A Nanobody against the Klebsiella Minor Capsid Protein: Changes at the Interface

Target, the minor capsid protein from Klebsiella: MIVEQFATLLEKKGVGKVGKTIFANAMGAEVKSGVMVVTTGIEIDGDLHDFYQDNMIVVVRDASIGAAMKRADLIMAALPMWDEEEAGVRFRYVRPLNLPTLFPKNDASLFEVGISVEFAAHLL
Starting nanobody, with residues numbered sequentially along each chain shown: EVQLVESGGGLVQAGGSLGLSCSASGLVFSIVTVGWYRQAPGKQREFVARINSNGRKYYADTVKGRFTISRDNAKNTVYLQMNSLKPEDTAVYYCSSLDILAREYWGQGTLVTVSS

This is the structural model for those sequences.
């Protein structure tokens, strides 16, 4: 919930394909080129049903710096989002907190790029 | 290298107060979320409080109104002020954060003991 809807909005904005190159919550080790969207925490203590304000993290993975940064640029071009609706979630906003930040190759020899975002969303 | 270090634990009488600190290094502190968790003897680790990069705060129901989380980005530090302490609050308190690659980090914990 929420993360899945955001992943679908990224697909609609040309970032990739959900289930192939865009993944919600987890991305398998076999994925050599793609993007994962996760939340930083699920615990909600206020209006649990109607309105959420929280953060998500977008992690791009690729074997080449150029491909990783190209997908990161596509993500940044899709942001900020304003009043976007997807499958019963209305994002009042989704906006980046940092420019795409490239990290050295991980243990699987893949480059990673991190983008933290903040959002506000209504559950409809 | 990411390090989270808790401090401020100790022994306190029921009804008392105690302040915990979590110092972070190796993170872009201003854009990460930091949380406090606790584990009492024989229990599962549980969520206590969390503070997002924009300063928004979240609390477990069991601590609402008694605990206050805060952050000082200039000092790379998150605080947990614990008031009206109960014996049930006795636990090892851990701070935790995700970096911007969603990698999870935990401190070693600080023990809080609340006596009757």
């Amino acid at each position: 919930m929420i993360v899945e809807q955001f992943a679908t909005l990224l697909e609609k904005k040309g970032v990739g394909k959900v289930g192939k190159t865009i993944f919600a919550n987890a991305m398998g080790a076999e994925v050599k080129s793609g993007v994962m969207v996760v939340t930083t925490g699920i615990e909600i203590d206020g209006d649990l049903h109607d309105f959420y304000q929280d953060n998500m993290i977008v992690v791009v993975r690729d074997a080449s710096i150029g491909a990783a940064m190209k997908r990161a640029d596509l993500i940044m071009a899709a942001l900020p989002m304003w009043d976007e609706e997807e499958a019963g979630v209305r994002f009042r906003y989704v906006r980046p907190l940092n420019l795409p930040t490239l990290f050295p190759k991980n243990d699987a020899s893949l480059f990673e790029v991190g983008i933290s975002v903040e959002f506000a969303a209504h559950l409809l | 290298e990411v390090q989270l270090v808790e401090s401020g634990g100790g022994l306190v009488q029921a009804g008392g107060s105690l302040g915990l600190s979590c110092s972070a290094s190796g993170l872009v502190f201003s854009i990460v979320t930091v949380g406090w968790y606790r584990q009492a003897p024989g229990k599962q680790r549980e969520f206590v409080a969390r503070i997002n990069s924009n300063g928004r705060k979240y609390y477990a129901d069991t601590v609402k109104g008694r605990f206050t989380i805060s952050r000082d980005n200039a000092k790379n530090t998150v605080y947990l002020q614990m008031n009206s302490l109960k014996p049930e609050d006795t636990a090892v308190y851990y701070c935790s954060s995700l970096d911007i690659l969603a990698r999870e980090y935990w401190g070693q914990g600080t023990l809080v003991t609340v006596s009757s």
All structures and all effects on binding described here come from computer prediction; none has been measured.

1. The first design made three changes to the starting sequence: Y to I at position 58 in CDR2, and L to P at position 101 and A to L at position 102 in CDR3. Y58 hydrogen-bonded to the backbone of target Q53, L101 packed against target F103, E112 and V113, and A102 rested on target I57. Together the changes were predicted to be severely damaging, so the starting nanobody remained the parent sequence. The model no longer settled on a reliable placement for the binder. Proline restricts the backbone and may have disturbed the CDR3 loop, but the three changes cannot be separated.

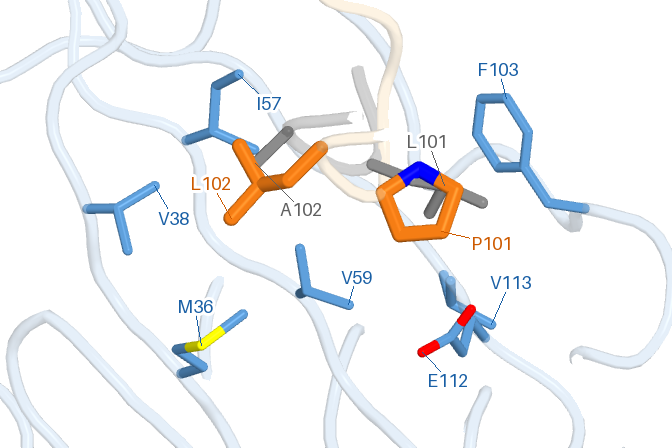
L101P and A102L in design 1, with the old side chain in gray, the new one in orange and target residues including I57, F103, E112 and V113 in blue. Each close-up shows one of several predicted models, with close polar atoms joined by dashes; only those that persist from model to model count as bonds in the text.

2. The second design changed N to W at position 52 in CDR2. In the parent sequence, N52 made only slight contact with target Q53, D54 and N55. The change was expected to enhance affinity, and W52 was carried forward into a new parent sequence. The tryptophan hydrogen-bonded to D54 and packed against it, while the R50 salt bridge with D54 and the Y58 hydrogen bond to the Q53 backbone disappeared. The larger side chain probably gained enough contact to outweigh those losses.

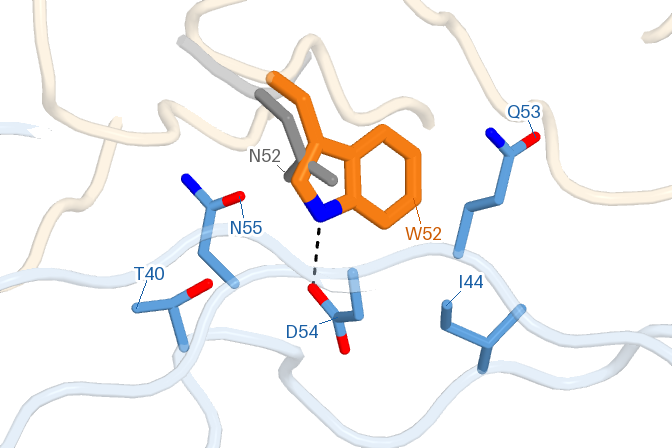
N52W in design 2, with target residues T40, I44, Q53, D54 and N55.

3. Next came R to E at position 56 in CDR2. The parent's arginine hydrogen-bonded to target Q53 and packed on it. The modelled interface deteriorated sharply, and the parent sequence was kept. With glutamate in place, the model found no dependable pose. A likely reason is the reversal of charge: several acidic target residues, D54 among them, lie in this region.

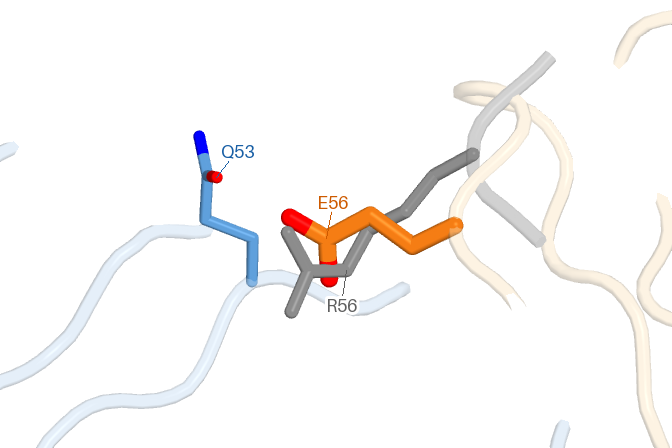
R56E in design 3, with target residue Q53.

4. Design 4 changed R to M at position 50 in CDR2. In the parent sequence this arginine came only lightly against target G41 and I44. The change was predicted to be highly damaging and was not carried forward. Again no trustworthy placement emerged. Methionine is long but uncharged, so the loss probably reflects the missing positive charge near D54, even though the parent showed no salt bridge there.

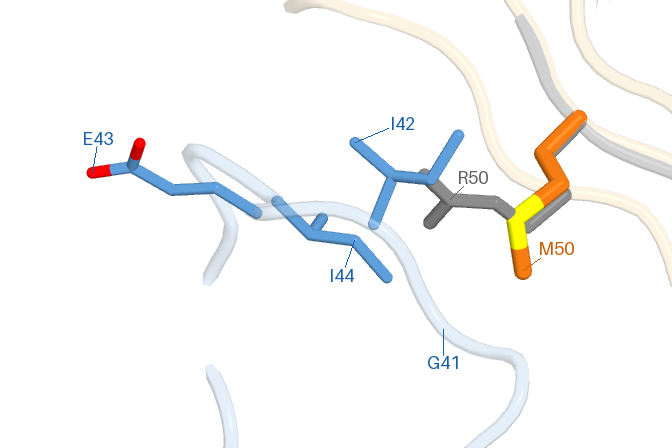
R50M in design 4, laid onto the earlier design's pose, with target residues G41, I42, E43 and I44.

5. The change in design 5 was S to Y at position 96, at the start of CDR3, where the parent's serine had no lasting contact with the target. It was expected to reduce affinity greatly, and the parent sequence stood. Y96 did not contact the target steadily either. Elsewhere, Y58 gained packing on E43 and L101 gained packing on V59, so the contacts do not explain the result. The bulky ring may have disturbed the binder's own loop.

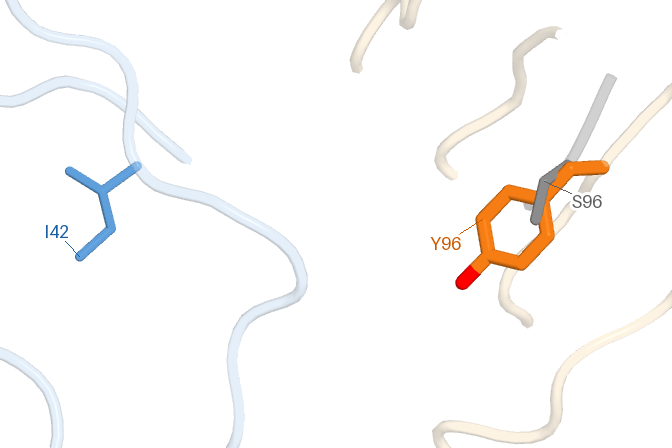
S96Y in design 5, with target residue I42.

6. Three changes were combined here: K to I at position 57 and Y to F at position 58 in CDR2, and L to I at position 98 in CDR3. K57 had no steady target contact, Y58 packed on target D45, and L98 packed on T40 and I57. The combination was predicted to be harmful, and the parent sequence was retained. I57 of the binder still touched nothing steadily, F58 moved its packing to E43, and I98 kept both of its partners. These small differences do not account for the outcome.

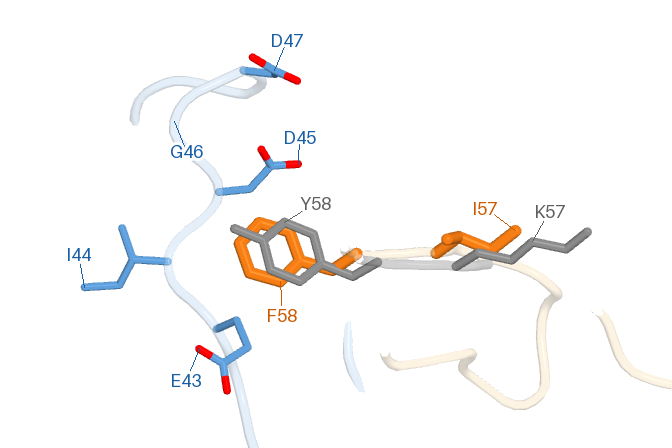
Y58F and K57I in design 6, with target residues E43, I44, D45, G46 and D47.

7. This design changed W back to N at position 52, Y to H at position 58, and D to T at position 99 in CDR3. In the parent sequence, W52 hydrogen-bonded to and packed on D54, Y58 packed on D45, and D99 only grazed target I57. The modelled interface deteriorated, and none of the changes was kept. N52 still hydrogen-bonded to D54 and now packed on N55, H58 came only lightly against Q53 and D54, and T99 behaved much like D99. R50 regained its salt bridge with D54, F47 packed on E43 and N54 on L97, but I31 lost L97 and N98, and A102 lost I57. The weaker contact of the smaller, more polar histidine may have contributed, though it was not tested alone.

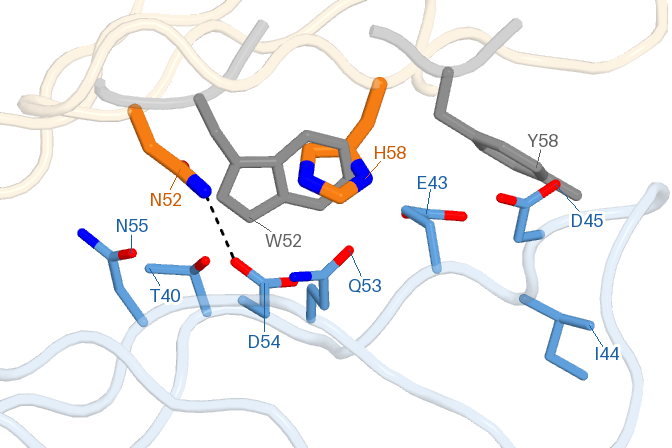
W52N and Y58H in design 7, with target residues T40, E43, I44, D45, Q53, D54 and N55.

8. Design 8 placed W in place of N at position 54 in CDR2, where the parent's asparagine touched target E118 only slightly. The change was predicted to be damaging, so the parent sequence stayed in place. This happened despite more contact: W54 packed on D54, N55 and E118, and T33 gained a hydrogen bond to N55. A large, mostly hydrophobic ring is probably a poor match for such polar and acidic neighbors.

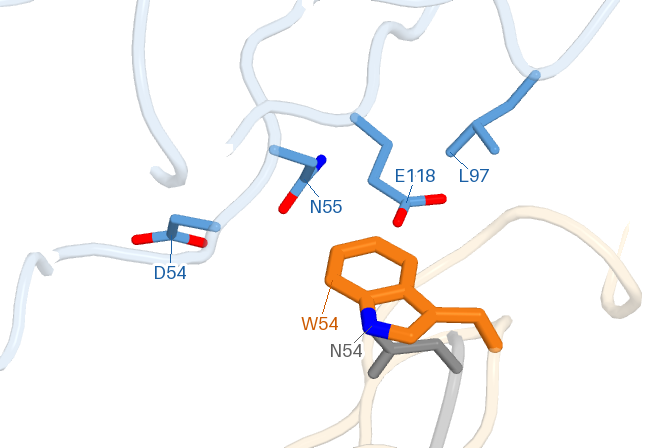
N54W in design 8, with target residues D54, N55, L97 and E118.

9. I to Q at position 31 in CDR1 was joined by N to H at position 54 and R to G at position 56. I31 packed on target L97 and N98, N54 brushed E118, and R56 hydrogen-bonded to and packed on Q53. This set was expected to reduce affinity and was set aside. Q31 kept its packing and added a hydrogen bond from its backbone to S116. H54 packed on Q53 and E118, its side chain hydrogen-bonding to the Q53 backbone and its own backbone to E118. T33 and S53 also gained hydrogen bonds. G56, however, has no side chain with which to hold Q53, and that loss may have outweighed the gains.

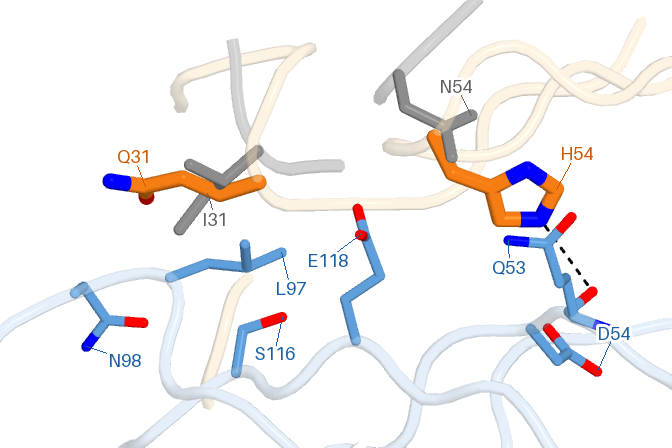
I31Q and N54H in design 9, with target residues Q53, D54, L97, N98, S116 and E118.

10. Design 10 combined V to Y at position 34 in CDR1, W to N at position 52, and L to I at position 98. V34 had no steady target contact, W52 hydrogen-bonded to and packed on D54, and L98 packed on T40 and I57. The combination was predicted to be advantageous and became the new parent sequence, with asparagine restored at position 52. The binder shifted on the target. Y34 still made no steady contact, N52 kept its hydrogen bond to D54 and packed on N55, and I98 retained only T40. V32 gained I57, F47 gained E43, and R50 gained a hydrogen bond to T40, while I31 lost L97 and N98 and A102 lost I57. The smaller residue at position 52 may have allowed the shift, but no single change can claim the gain.

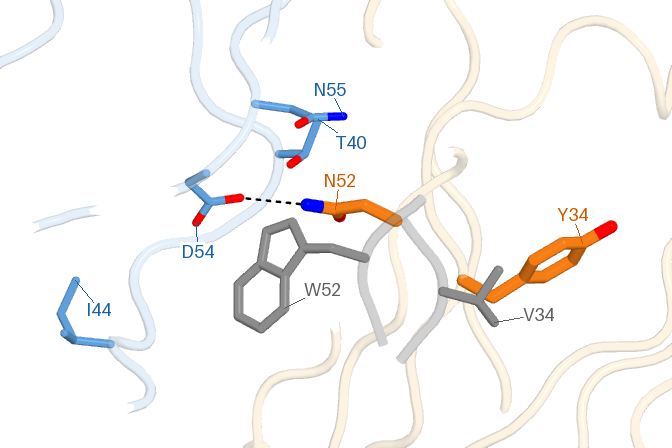
W52N and V34Y in design 10, with target residues T40, I44, D54 and N55.

11. A single change followed, D to K at position 99 in CDR3, where the aspartate only skimmed target I57. The modelled interface deteriorated greatly, and the parent sequence was unchanged. No convincing pose remained. Lysine is longer and reverses the charge, which may have upset the loop, but the parent's faint contact here does not explain so large a loss.

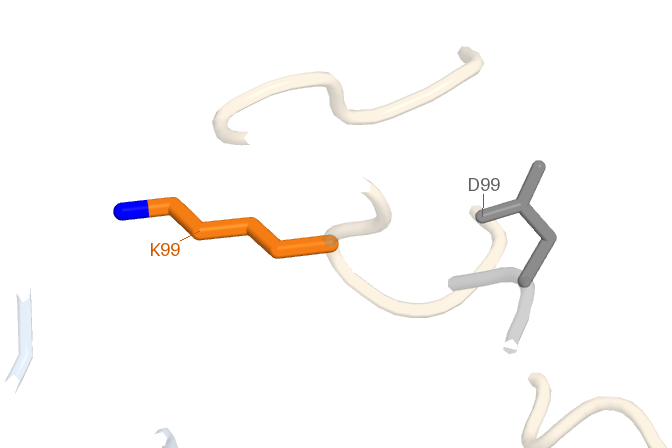
D99K in design 11, laid onto the earlier design's pose, with no target residue close enough to be drawn.

12. Design 12 changed N to H at position 52, I to P at position 100 and R to K at position 103, the last two in CDR3. N52 hydrogen-bonded to D54 and packed on N55; I100 packed on target N98, F103, G114, I115 and S116; R103 lay lightly against F103. The set was predicted to be severely harmful and was dropped. The model could not place the binder with confidence. Proline's restriction of the backbone is a plausible cause, though the other two changes were present as well.

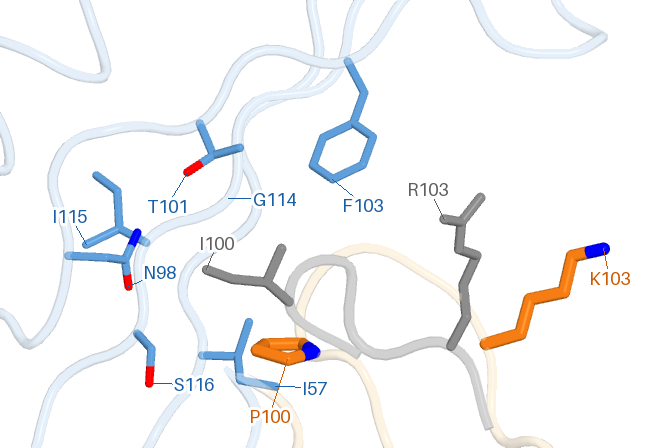
I100P and R103K in design 12, laid onto the earlier design's pose, with target residues I57, N98, T101, F103, G114, I115 and S116.

13. K to I at position 57 and Y to F at position 58 were now joined by D to T at position 99. K57 had no steady contact. Y58 packed on D45 and D54 and hydrogen-bonded to D54 and to the Q53 backbone, while D99 only grazed I57. The combination was predicted to be helpful, and all three changes passed into the parent sequence. F58 kept only its packing on D54, and neither I57 nor T99 of the binder added firm contact. Elsewhere, F29 packed on F103, N54 packed on L97, and R103 formed a salt bridge with E112. These gains may have repaid the lost hydrogen bonds, but the changes were not tested separately.

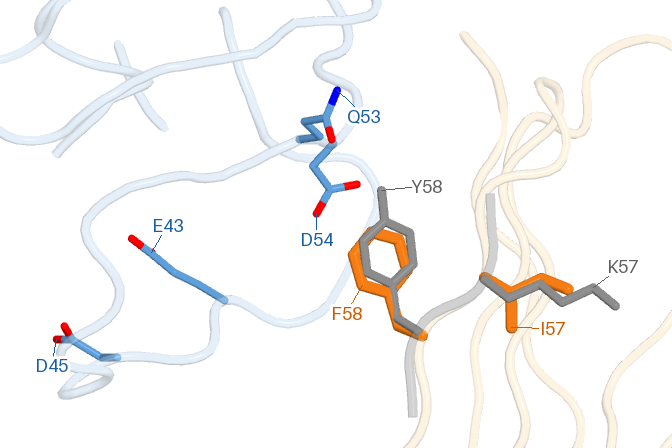
Y58F and K57I in design 13, with target residues E43, D45, Q53 and D54.

14. Design 14 combined F to V at position 29 in CDR1, R to L at position 50, and L to V at position 101. F29 packed on F103, R50 packed on G41 and formed a salt bridge with D54, and L101 packed on F103 and E112. The result was expected to be a large loss of affinity, and the parent sequence was kept. V29 lost steady contact, L50 merely brushed T40, and V101 kept both partners. The pose shifted, and I100 lost I115. Losing the charged partner of D54 is a likely contributor, but not an isolated one.

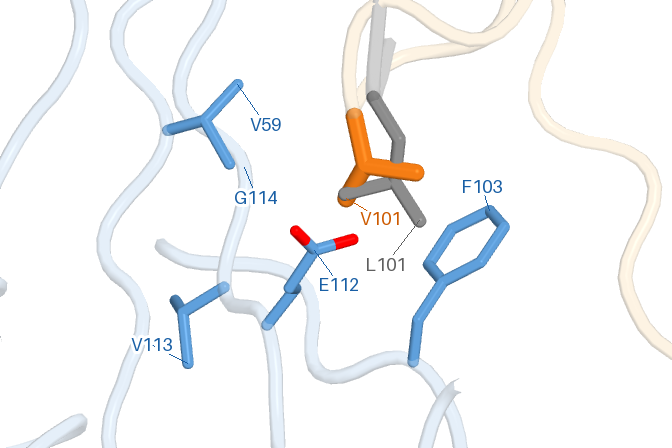
L101V in design 14, with target residues V59, F103, E112, V113 and G114.

15. Here S became D at position 30 and T became I at position 33, both in CDR1, and R became T at position 50. S30 packed on F103, T33 lightly touched T40, and R50 held G41 and D54 as before. Together the changes were predicted to be highly damaging and were rejected. D30 stayed on F103, I33 packed on T40 and N55, and T50 packed on I42. F58 gained Q53, but F29 lost F103, V32 lost I57, and N52 lost its hydrogen bond to D54. Uncharged threonine cannot replace arginine's salt bridge, which probably accounts for part of the loss.

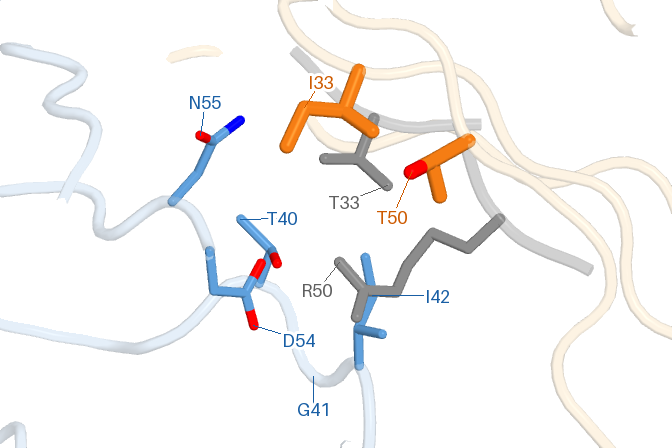
R50T and T33I in design 15, with target residues T40, G41, I42, D54 and N55.

16. Design 16 tested F to L at position 58 alone. The phenylalanine packed on D54. The change was predicted to be harmful, and the parent sequence kept its phenylalanine. L58 packed on E43 and D45 instead. Leucine is hydrophobic too, so the missing aromatic ring may be what mattered.

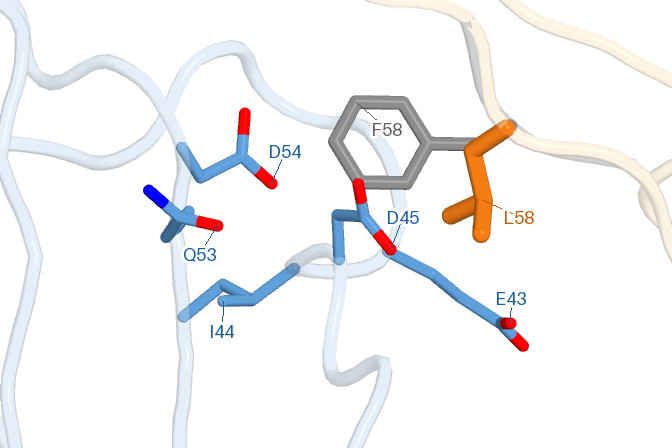
F58L in design 16, with target residues E43, I44, D45, Q53 and D54.

17. Three neighbors in CDR3 changed together: T to M at position 99, I to L at position 100 and L to V at position 101. T99 grazed I57, I100 packed on N98, F103, G114, I115 and S116, and L101 packed on F103 and E112. The modelled interface deteriorated markedly, leaving the parent sequence as it was. M99 packed on F103. L100 gained T101 but lost G114 and I115, and V101 lost E112. F58 gained E43, while N54 lost its hydrogen bond to N55 and its packing on L97. The altered side-chain shapes probably fitted this surface less well, with the blame undivided.

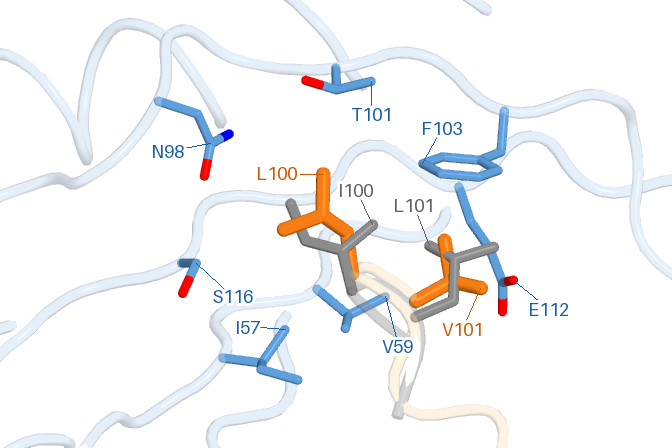
I100L and L101V in design 17, with target residues I57, V59, N98, T101, F103, E112 and S116.

18. This design changed F to L at position 29, S to L at position 53 in CDR2, and I to V at position 100. F29 packed on F103, S53 lightly touched N55 and L97, and I100 had the five partners just described. The set was predicted to be damaging and was not adopted. L29 lost steady contact, L53 packed on L97, and V100 kept every partner except N98. Valine is smaller than isoleucine, and leucine lacks phenylalanine's ring; either difference may have contributed.

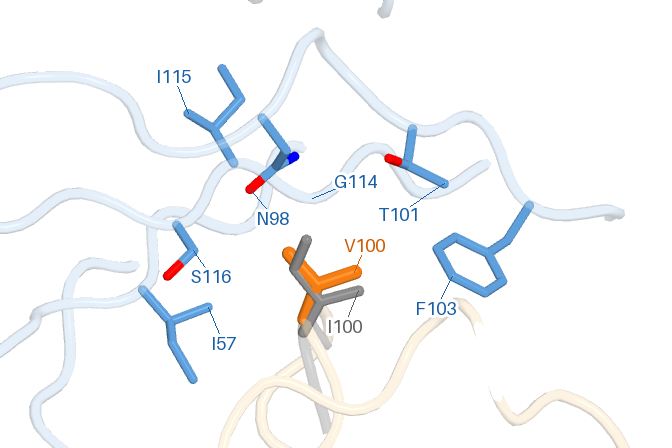
I100V in design 18, with target residues I57, N98, T101, F103, G114, I115 and S116.

19. Design 19 changed I to F at position 100 alone, again starting from the isoleucine that packed on N98, F103, G114, I115 and S116. It was expected to reduce affinity strongly, and the parent sequence was retained. F100 gained T101 but lost G114 and I115. The larger, flat ring probably does not fit this spot as isoleucine does.

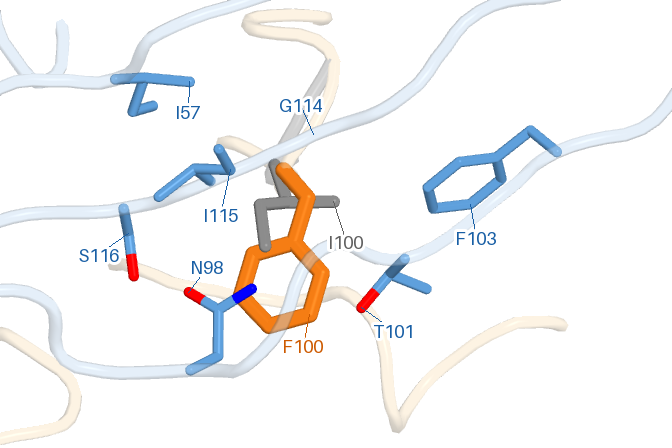
I100F in design 19, with target residues I57, N98, T101, F103, G114, I115 and S116.

The best design overall was design 13, predicted to be a large improvement on the starting nanobody. It differs from the start by V34Y, K57I, Y58F, L98I and D99T.

Final nanobody: EVQLVESGGGLVQAGGSLGLSCSASGLVFSIVTYGWYRQAPGKQREFVARINSNGRIFYADTVKGRFTISRDNAKNTVYLQMNSLKPEDTAVYYCSSITILAREYWGQGTLVTVSS

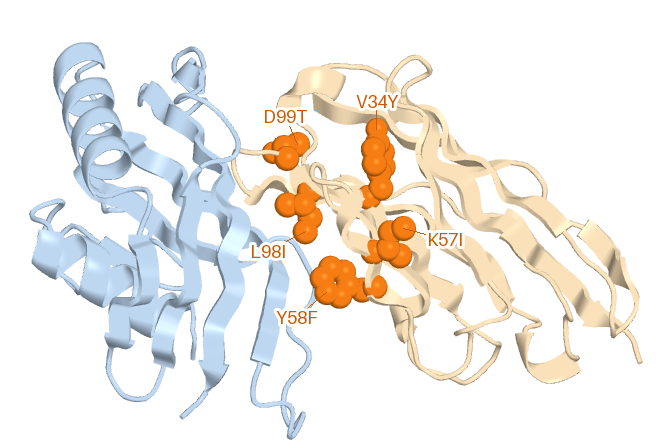
The whole final complex, with the target in pale blue, the binder in pale orange and the side chains that differ from the start shown as orange spheres.

What this target wants from a binder, as far as the predictions show, is a set of polar and charged CDR2 residues beside a hydrophobic CDR3 contact. At position 50 they favor arginine, which pairs with target D54: methionine alone was highly damaging, and leucine and threonine each appeared in failed combinations. Arginine is also favored at position 56, beside Q53, where glutamate was very harmful. Position 52 is more flexible, since both tryptophan and asparagine reached D54 in successful designs. Position 54 seems to suit asparagine better than bulky tryptophan. At position 58 an aromatic residue, phenylalanine or tyrosine, looks best; leucine alone was worse.

In CDR3, isoleucine at position 100 is the clearest preference. Phenylalanine alone was much worse, and leucine, valine and proline all occurred in losing sets. Leucine at position 101 is favored more tentatively, because its replacements were never tested alone. Position 98 accepted leucine or isoleucine against T40, and R103 can pair with E112. In CDR1, F29 appears useful against F103, again without an isolated test.

The predictions advise against reversing charge at positions 56 and 99, adding bulk at position 96, and putting proline in CDR3, though proline was only tried alongside other changes. More contact alone is not a reliable guide, as N54W showed. The separate contributions of Y34, I57 and T99 remain unresolved, since none made firm contact with the target and each arrived in a combination.